Changes to a helical minibinder against a Rhodococcus BON domain protein

The target was a BON domain-containing protein from Rhodococcus, and the sequence used may be just one domain of it. The site combined a charged helix, the neighbouring loops and an acidic, proline-containing tail.

Target sequence: MEFESRLPQYVVAHIRRVFAEDPRTSELGVRVSIRGETVHLSGEVSTQHRKHELESIVAEIYPDVQVHNDIHVVSSAEPQPECEDLT

Starting binder, 71 residues: SRRERNRPRVRLARLAYRPLGMSYNSARDAIRRAVREGDKELLRLFRRASRRLSGESRAALFRAVDRLAAQ

A model of the two together, with the target as the first chain:
């Protein structure tokens, strides 16, 4: 089936739902947007595996779309409120 | 310091980030944006993802989501 010729908002909502429901990721904080024929992923995750898994999920549900993966891998640790690493 | 006193958003982020594999800052920022912009879809998705957790974590997350959704 072709990429649905619906508004980009529908495609974004579909991808966000799959990210949240897929047991591999359960991801809720990554931003998804569509620009032309490219799905843009941005935000932060805690592991490289999770970053790559999210990209793979998009390719599974929309195999003909390009994915621009701008997700950053960062520490999951809670920050100290006003107390940063000064070293 | 009013933002730090409005702790339901911070509480949800602290409860959610490890069990769901998110970074703390990403969870906190997503929740703050969802509340500010009325993104009920994001709160619904937190609820769905929390269903796969168990014990007090799930119960606490459901309560925290419901509290934010009522705002």
């Amino acid at each position: 089936m072709e990429f649905e010729s619906r508004l980009p908002q529908y495609v974004v909502a579909h991808i966000r739902r799959v990210f949240a429901e897929d047991p591999r990721t359960s991801e809720l904080g990554v931003r998804v947007s569509i620009r032309g024929e490219t799905v843009h992923l941005s935000g932060e995750v805690s592991t490289q595996h999770r970053k790559h898994e999210l990209e793979s999920i998009v390719a599974e549900i929309y195999p003909d779309v390009q994915v621009h993966n701008d997700i950053h891998v960062v520490s999951s640790a809670e920050p100290q409120p006003e107390c940063e690493d000064l070293t | 310091s009013r933002r730090e006193r409005n702790r339901p958003r911070v509480r949800l982020a602290r409860l959610a980030y490890r069990p769901l594999g998110m970074s703390y800052n990403s969870a906190r920022d997503a929740i703050r944006r969802a509340v500010r912009e009325g993104d009920k879809e994001l709160l619904r998705l937190f609820r769905r993802a929390s269903r796969r957790l168990s014990g007090e974590s799930r119960a606490a997350l459901f309560r925290a989501v419901d509290r934010l959704a009522a705002q």

At the outset, the binder's third helix lay against target R16, R17, A20 and E21, while binder M22, L42 and F46 gathered around target L28. Its first two helices reached the tail at target E78 and P79. All structures and outcomes here were computed, by predicting each complex and evaluating its interface, rather than measured. Each round changed the best binder so far, the parent sequence, and was compared with it.

Round 1 combined R14E, L45A and R48F. Binder R14 and R48 had formed salt bridges with target E78 and E21, respectively, and L45 had rested against target R16, R17 and A20. Predicted affinity decreased, and the binder could not be placed reliably. Reversing a charge, removing another and trimming a hydrophobic contact could each have contributed.

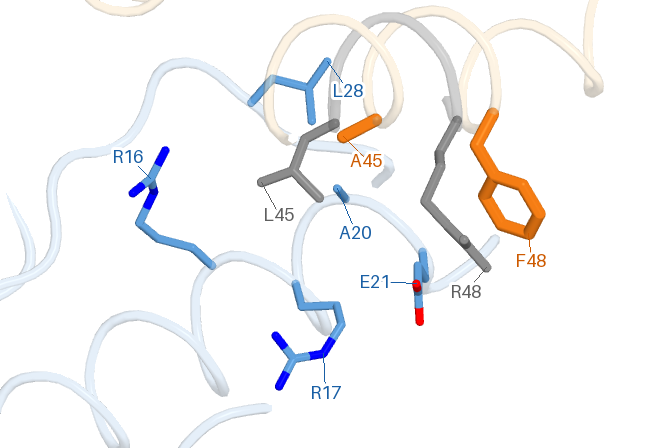
L45A and R48F near target R16, R17, A20 and E21, with old side chains gray, new ones orange and target residues blue. In every panel, a dashed line is a polar contact in that particular model; the text follows the consensus of the predictions, so the two can differ.

Round 2 tried S23H, R33Q and L45Y. S23 had grazed target E44 and V74 to S76, R33 had leaned on the like-charged target R31, and L45 had met the target helix. The set was predicted to be damaging and gave no dependable pose. Any relief of repulsion may have been outweighed by the difficulty of fitting the new rings.

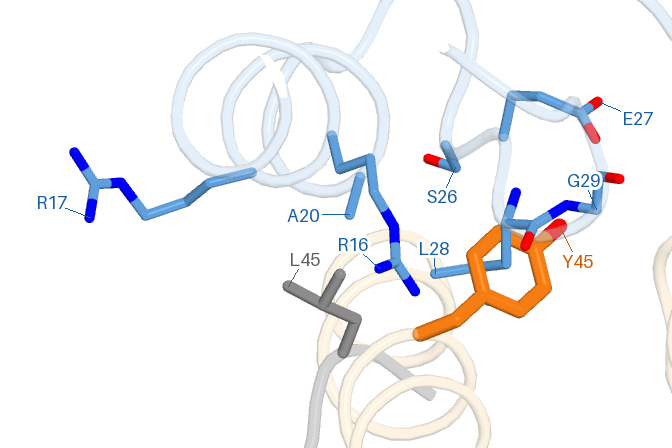
L45Y overlaid on the parent pose, near target R16, R17, A20 and L28.

Round 3 introduced L20I and M22I. The backbone of L20 had hydrogen-bonded to target R50, and M22 had touched target L28. Predicted affinity fell, with the docking uncertain. Isoleucine is still hydrophobic, but it branches close to the backbone, which may suit the turn out of the first helix poorly.

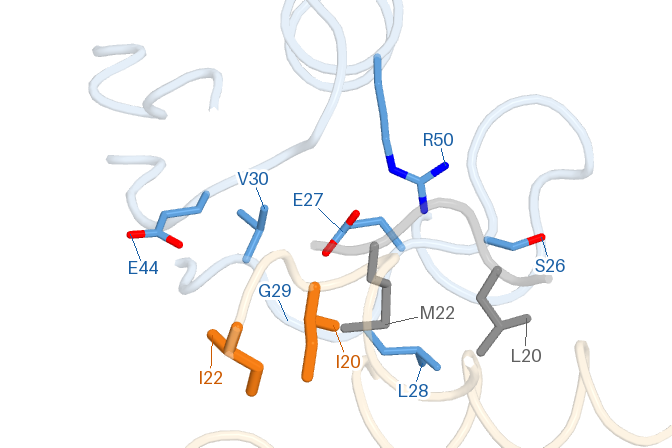
L20I and M22I overlaid on the parent pose, near target S26, L28 and R50.

Round 4 paired L42E with A49L in the third helix. L42 had packed against target L28, while A49 had only brushed target A20 and L28. The pair was predicted to be damaging, and no trustworthy complex emerged. A carboxylate beside a leucine, or extra bulk in a tight space, could explain that.

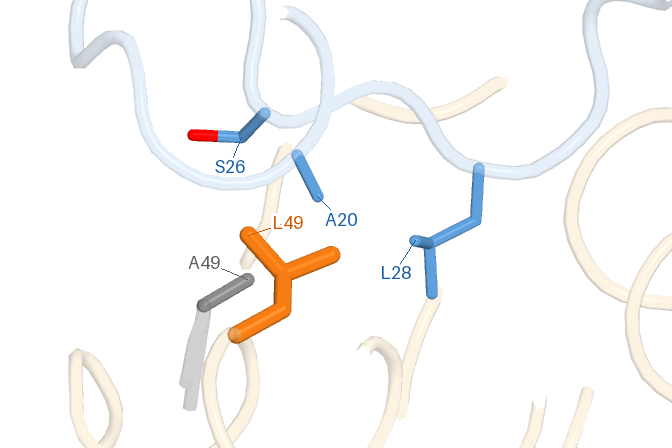
A49L beside target A20, S26 and L28.

Round 5 made Y17T, L45Y and R52S. Y17 had skimmed target S76 and E78, L45 had sat on the target helix, and R52 had hydrogen-bonded to target S26 and the E21 backbone. Predicted affinity decreased, leaving the pose unresolved. Serine probably lacked the reach of arginine, though the other changes may have mattered as much.

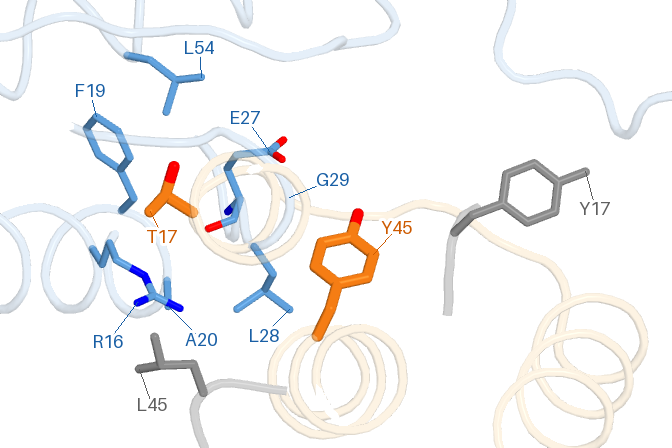
L45Y and Y17T overlaid on the parent pose, with target R16, F19, A20 and L28.

Round 6 combined S23N and R52K. S23 had made only glancing contact with target E44 and V74 to S76, and R52 had bonded to target E21 and S26. Predicted affinity increased greatly, and this became the parent sequence. N23 hydrogen-bonded to target S46 and the backbone of S75, while K52 kept only the bond to target S26. Along the tail, binder R14 gained packing against target P79 and a bond to the Q80 backbone, and binder Y17 bonded to target E78. Asparagine's longer reach and its donor and acceptor groups plausibly let it bridge the target's loops, although this round did not separate the changes.

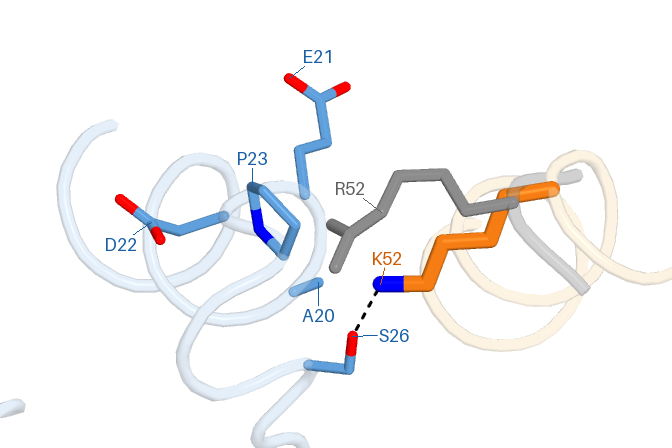
R52K beside target E21, P23 and S26.

Round 7 tested N23S with F62Q. N23 had linked target S46 and S75, whereas F62, in the fourth helix, had no lasting target contact. The pair was predicted to be very damaging, and the binding geometry became uncertain. Losing the bridge was a likely cause, but glutamine might also have disturbed the binder's own packing.

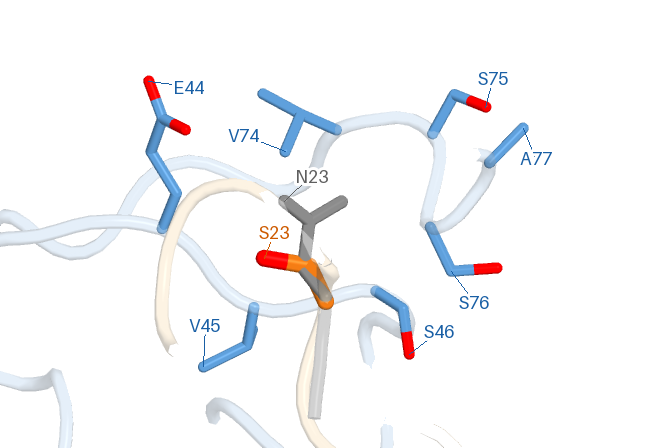
N23S beside target E44, S46 and S75.

Round 8 brought R3K, R14N and Y24H. All had faced the target's tail: R3 at D85, R14 at P79, Q80 and P81, and Y24 at P79. Predicted affinity dropped sharply, without a reliable pose. The smaller side chains presumably offered less surface for the prolines to lie against.

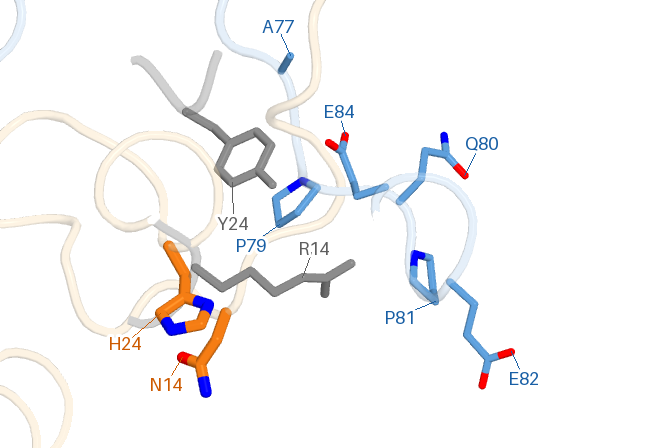
R14N and Y24H overlaid on the parent pose, near target P79, Q80 and P81.

Round 9 made K40R, K52R and R67E. K52 had hydrogen-bonded to target S26, and the other positions had no steady partner on the target. The combination was predicted to be advantageous and was carried forward as the parent sequence. The restored R52 now lay against target P23, while R40 and E67 still made no steady contact. Binder N6 also gained packing with target D85, and binder Y24 with target A77. The added packing or the redistributed surface charge may have helped, but no single change could be credited.

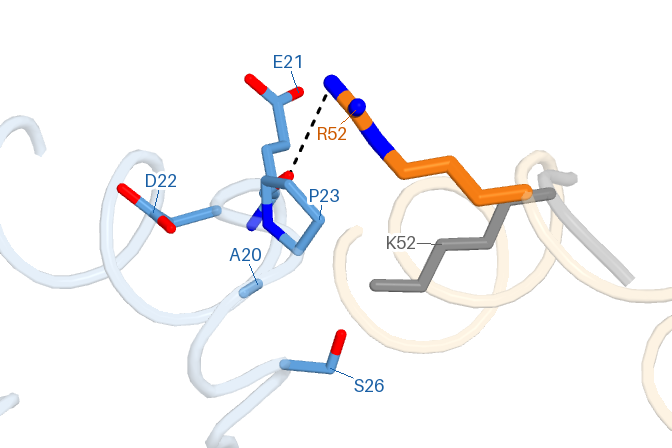
K52R beside target E21, P23 and S26.

Round 10 combined P19L, N23S and R63E. Only N23 had consistently touched the target, at S46 and S75. A large decrease in predicted affinity followed. The binder shifted, S23 merely grazed target E44, and binder R14 and Y17 lost their hydrogen bonds to the tail, with R14 also leaving target P79. L19 and E63 found no partners. The shorter loop residue may have loosened the tail, and replacing a proline could have altered the backbone.

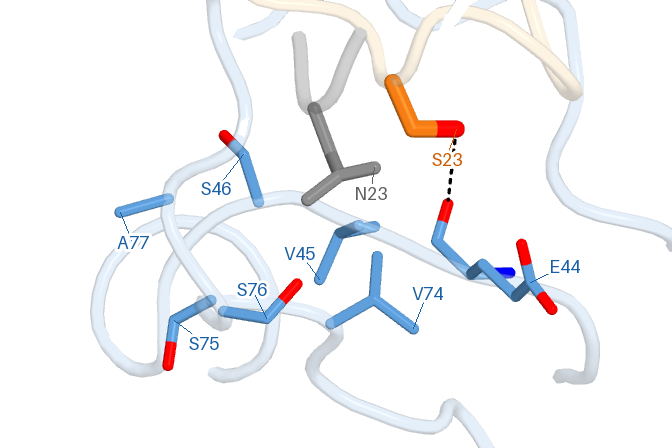
N23S with target E44, S46, S75 and S76.

Round 11 tried N23S and R63E without P19L, again replacing the bridge to target S46 and S75 and a residue outside the interface. This too was predicted to be strongly damaging. S23 only brushed the target loops, and binder R14 traded target P79 and Q80 for packing and a salt bridge with E78. The proline change was therefore not needed for a large loss, and the salt bridge apparently did not compensate.

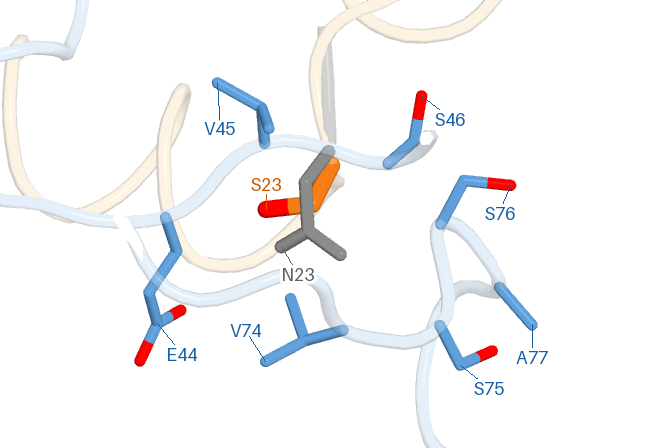
N23S near target S46 and V74 to A77.

Round 12 paired P19L with F62Q, neither position having steadily contacted the target. Predicted affinity decreased, though less steeply than in the previous round. The new side chains stayed out of contact, and N23 added a bond to the backbone of target V74. Binder R14 and Y17 lost their hydrogen bonds to target Q80 and E78, instead meeting E78 through a salt bridge and packing. The effect was presumably indirect, through the binder's shape.

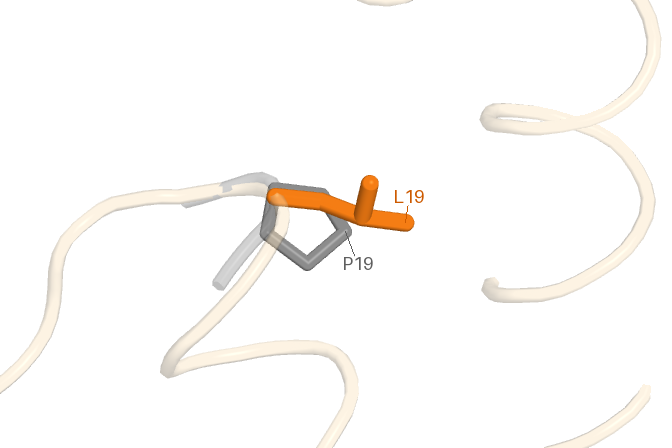
P19L, with no target residue close enough to be drawn.

Round 13 applied N23S and F62Q to the current parent sequence, in which N23 bonded to target S46 and S75 and F62 had no steady partner. Predicted affinity fell steeply. S23 rested against target S76 without those bonds, and binder R14 and Y17 came off target P79. Since F62Q had cost less alongside P19L, the comparison pointed toward position 23.

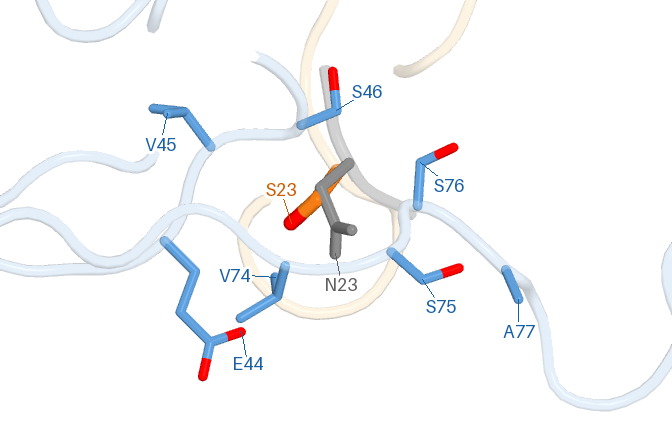
N23S beside target S46, S75 and S76.

Round 14 joined N23S, at the bridge to target S46 and S75, with F62Q and R63E, both outside the interface. The trio was predicted to be highly damaging. S23 again touched target S76, and binder Y24 gained a backbone hydrogen bond to it, but binder R14 left target P79 and Q80 for E78. These substitute contacts seemed unable to replace the arrangement seen with asparagine.

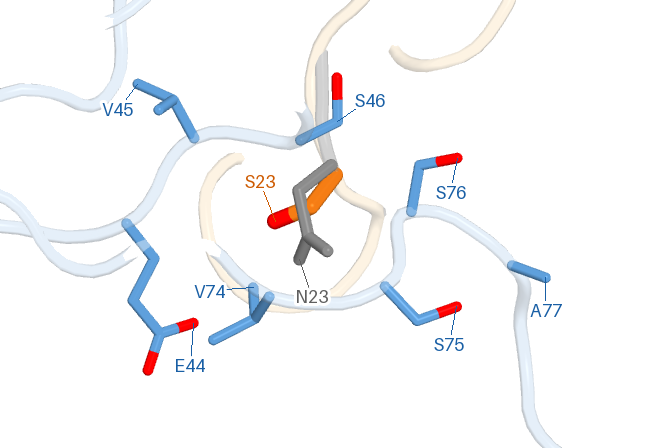
N23S among target E44, S46, V74 and S76.

Round 15 introduced R33Y and D39S. R33 had hydrogen-bonded to the backbone of target G29 and lain against R31, while D39 had formed a salt bridge with target R16. Predicted affinity decreased greatly, and no pose could be trusted. Serine could not preserve the charge pair, and R33 may have been useful despite its positive neighbour.

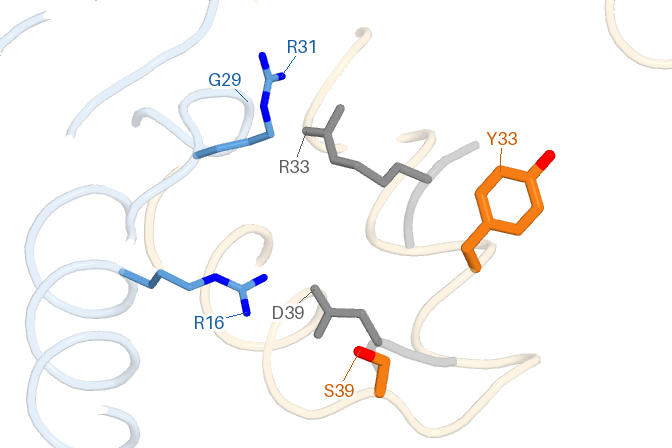
R33Y and D39S overlaid on the parent pose, near target R16, G29 and R31.

Round 16 made Y24A, L45Y and F46E. Y24 had covered target A77 to P79, L45 had touched the target helix and L28, and F46 had also met L28. The changes were predicted to be severely damaging, with no well-defined complex. Stripping away aromatic packing and putting a charge beside target L28 were both plausible causes, and the share due to L45Y remained unknown.

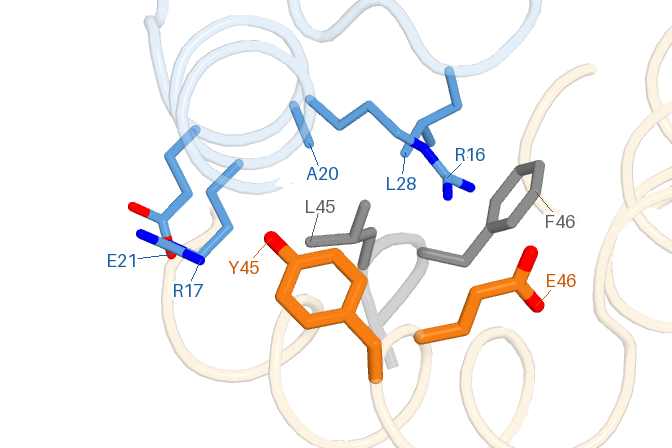
L45Y and F46E overlaid on the parent pose, near target R16, A20 and L28.

Round 17 combined R7I and M22Q. R7 had no persistent target contact, while M22 had packed against target L28. Predicted affinity was much lower and the placement unreliable. Glutamine is similar to methionine in length, so its polarity may have spoiled the hydrophobic cluster, although R7I could have contributed.

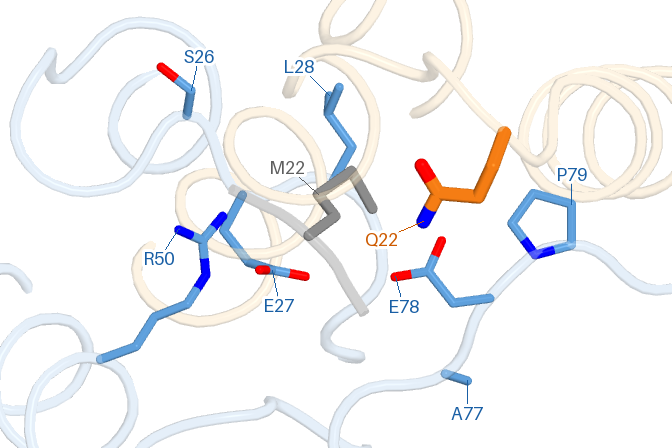
M22Q overlaid on the parent pose, near target S26, E27 and L28.

Round 18 paired R7H with D39P. Of these, only D39 had a steady partner, target R16. The pair was predicted to be very damaging, and the docking was again uncertain. Proline removed the negative charge and probably constrained the loop leading into the third helix.

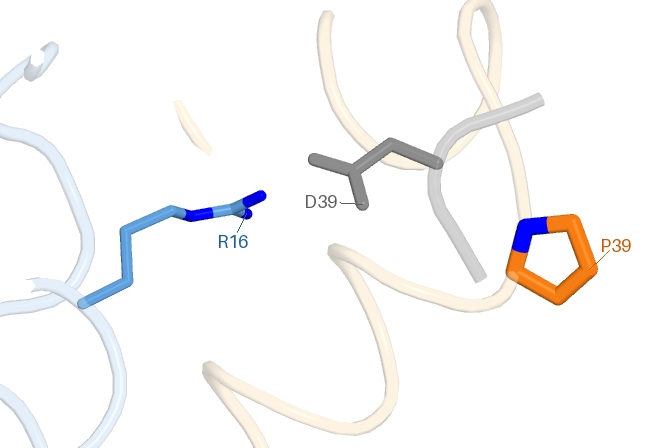
D39P overlaid on the parent pose, beside target R16.

Round 19 tried R18A, R28M and E41R. Binder R18 and R28 had formed salt bridges with target E78 and E84, and E41 had lightly touched target R17. Predicted affinity decreased sharply, with no convincing pose. All the changes plausibly worsened the charge match, withdrawing positive groups from the acidic tail and adding one near a target arginine.

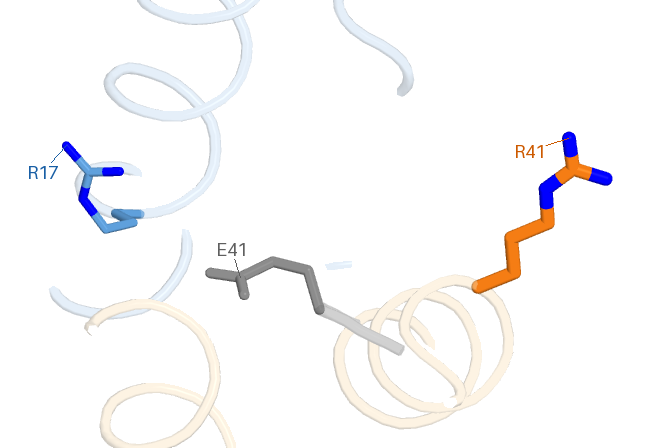
E41R overlaid on the parent pose, beside target R17.

The best design overall came from round 9. It differed from the start by S23N, K40R and R67E, position 52 having returned to arginine. Its predicted affinity was far higher than that of the starting binder, and its interface was modelled with confidence.

Final sequence: SRRERNRPRVRLARLAYRPLGMNYNSARDAIRRAVREGDRELLRLFRRASRRLSGESRAALFRAVDELAAQ

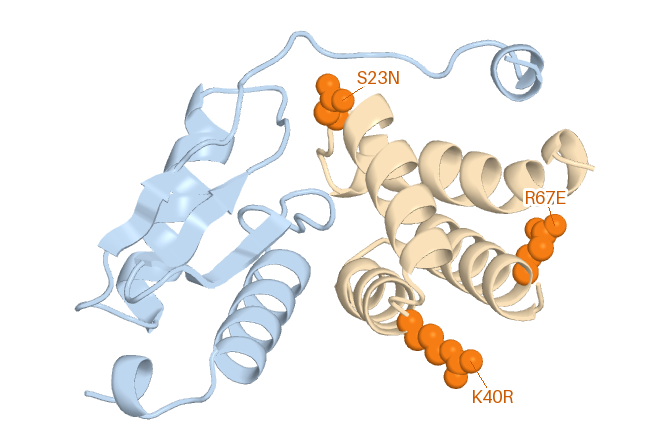
The whole final complex, with the target pale blue, the binder pale orange and the side chains of S23N, K40R and R67E as orange spheres.

The predictions favored, most clearly, asparagine at binder position 23, where an amide could reach both target S46 and the S75 backbone. Every variant that returned it to serine lost heavily, although that change was never made alone. They also favored hydrophobic side chains at binder 22, 42, 45 and 46 around target L28, with leucine at 45 and a small residue at 49 against the target helix. The tail was best accommodated by binder R14, Y17 and Y24 around target P79, with binder R18, R28 and R32 facing target E78, E84 and D85. On the helix, binder D39 and R48 complemented target R16 and E21.

Because changes came in groups, these individual preferences remain inferences. Taken together, the predictions argued against polar or charged groups beside target L28, extra bulk against the target helix, smaller side chains along the tail and the loss of complementary charges. They also favored keeping binder P19 and F62, which may support the interface without touching the target.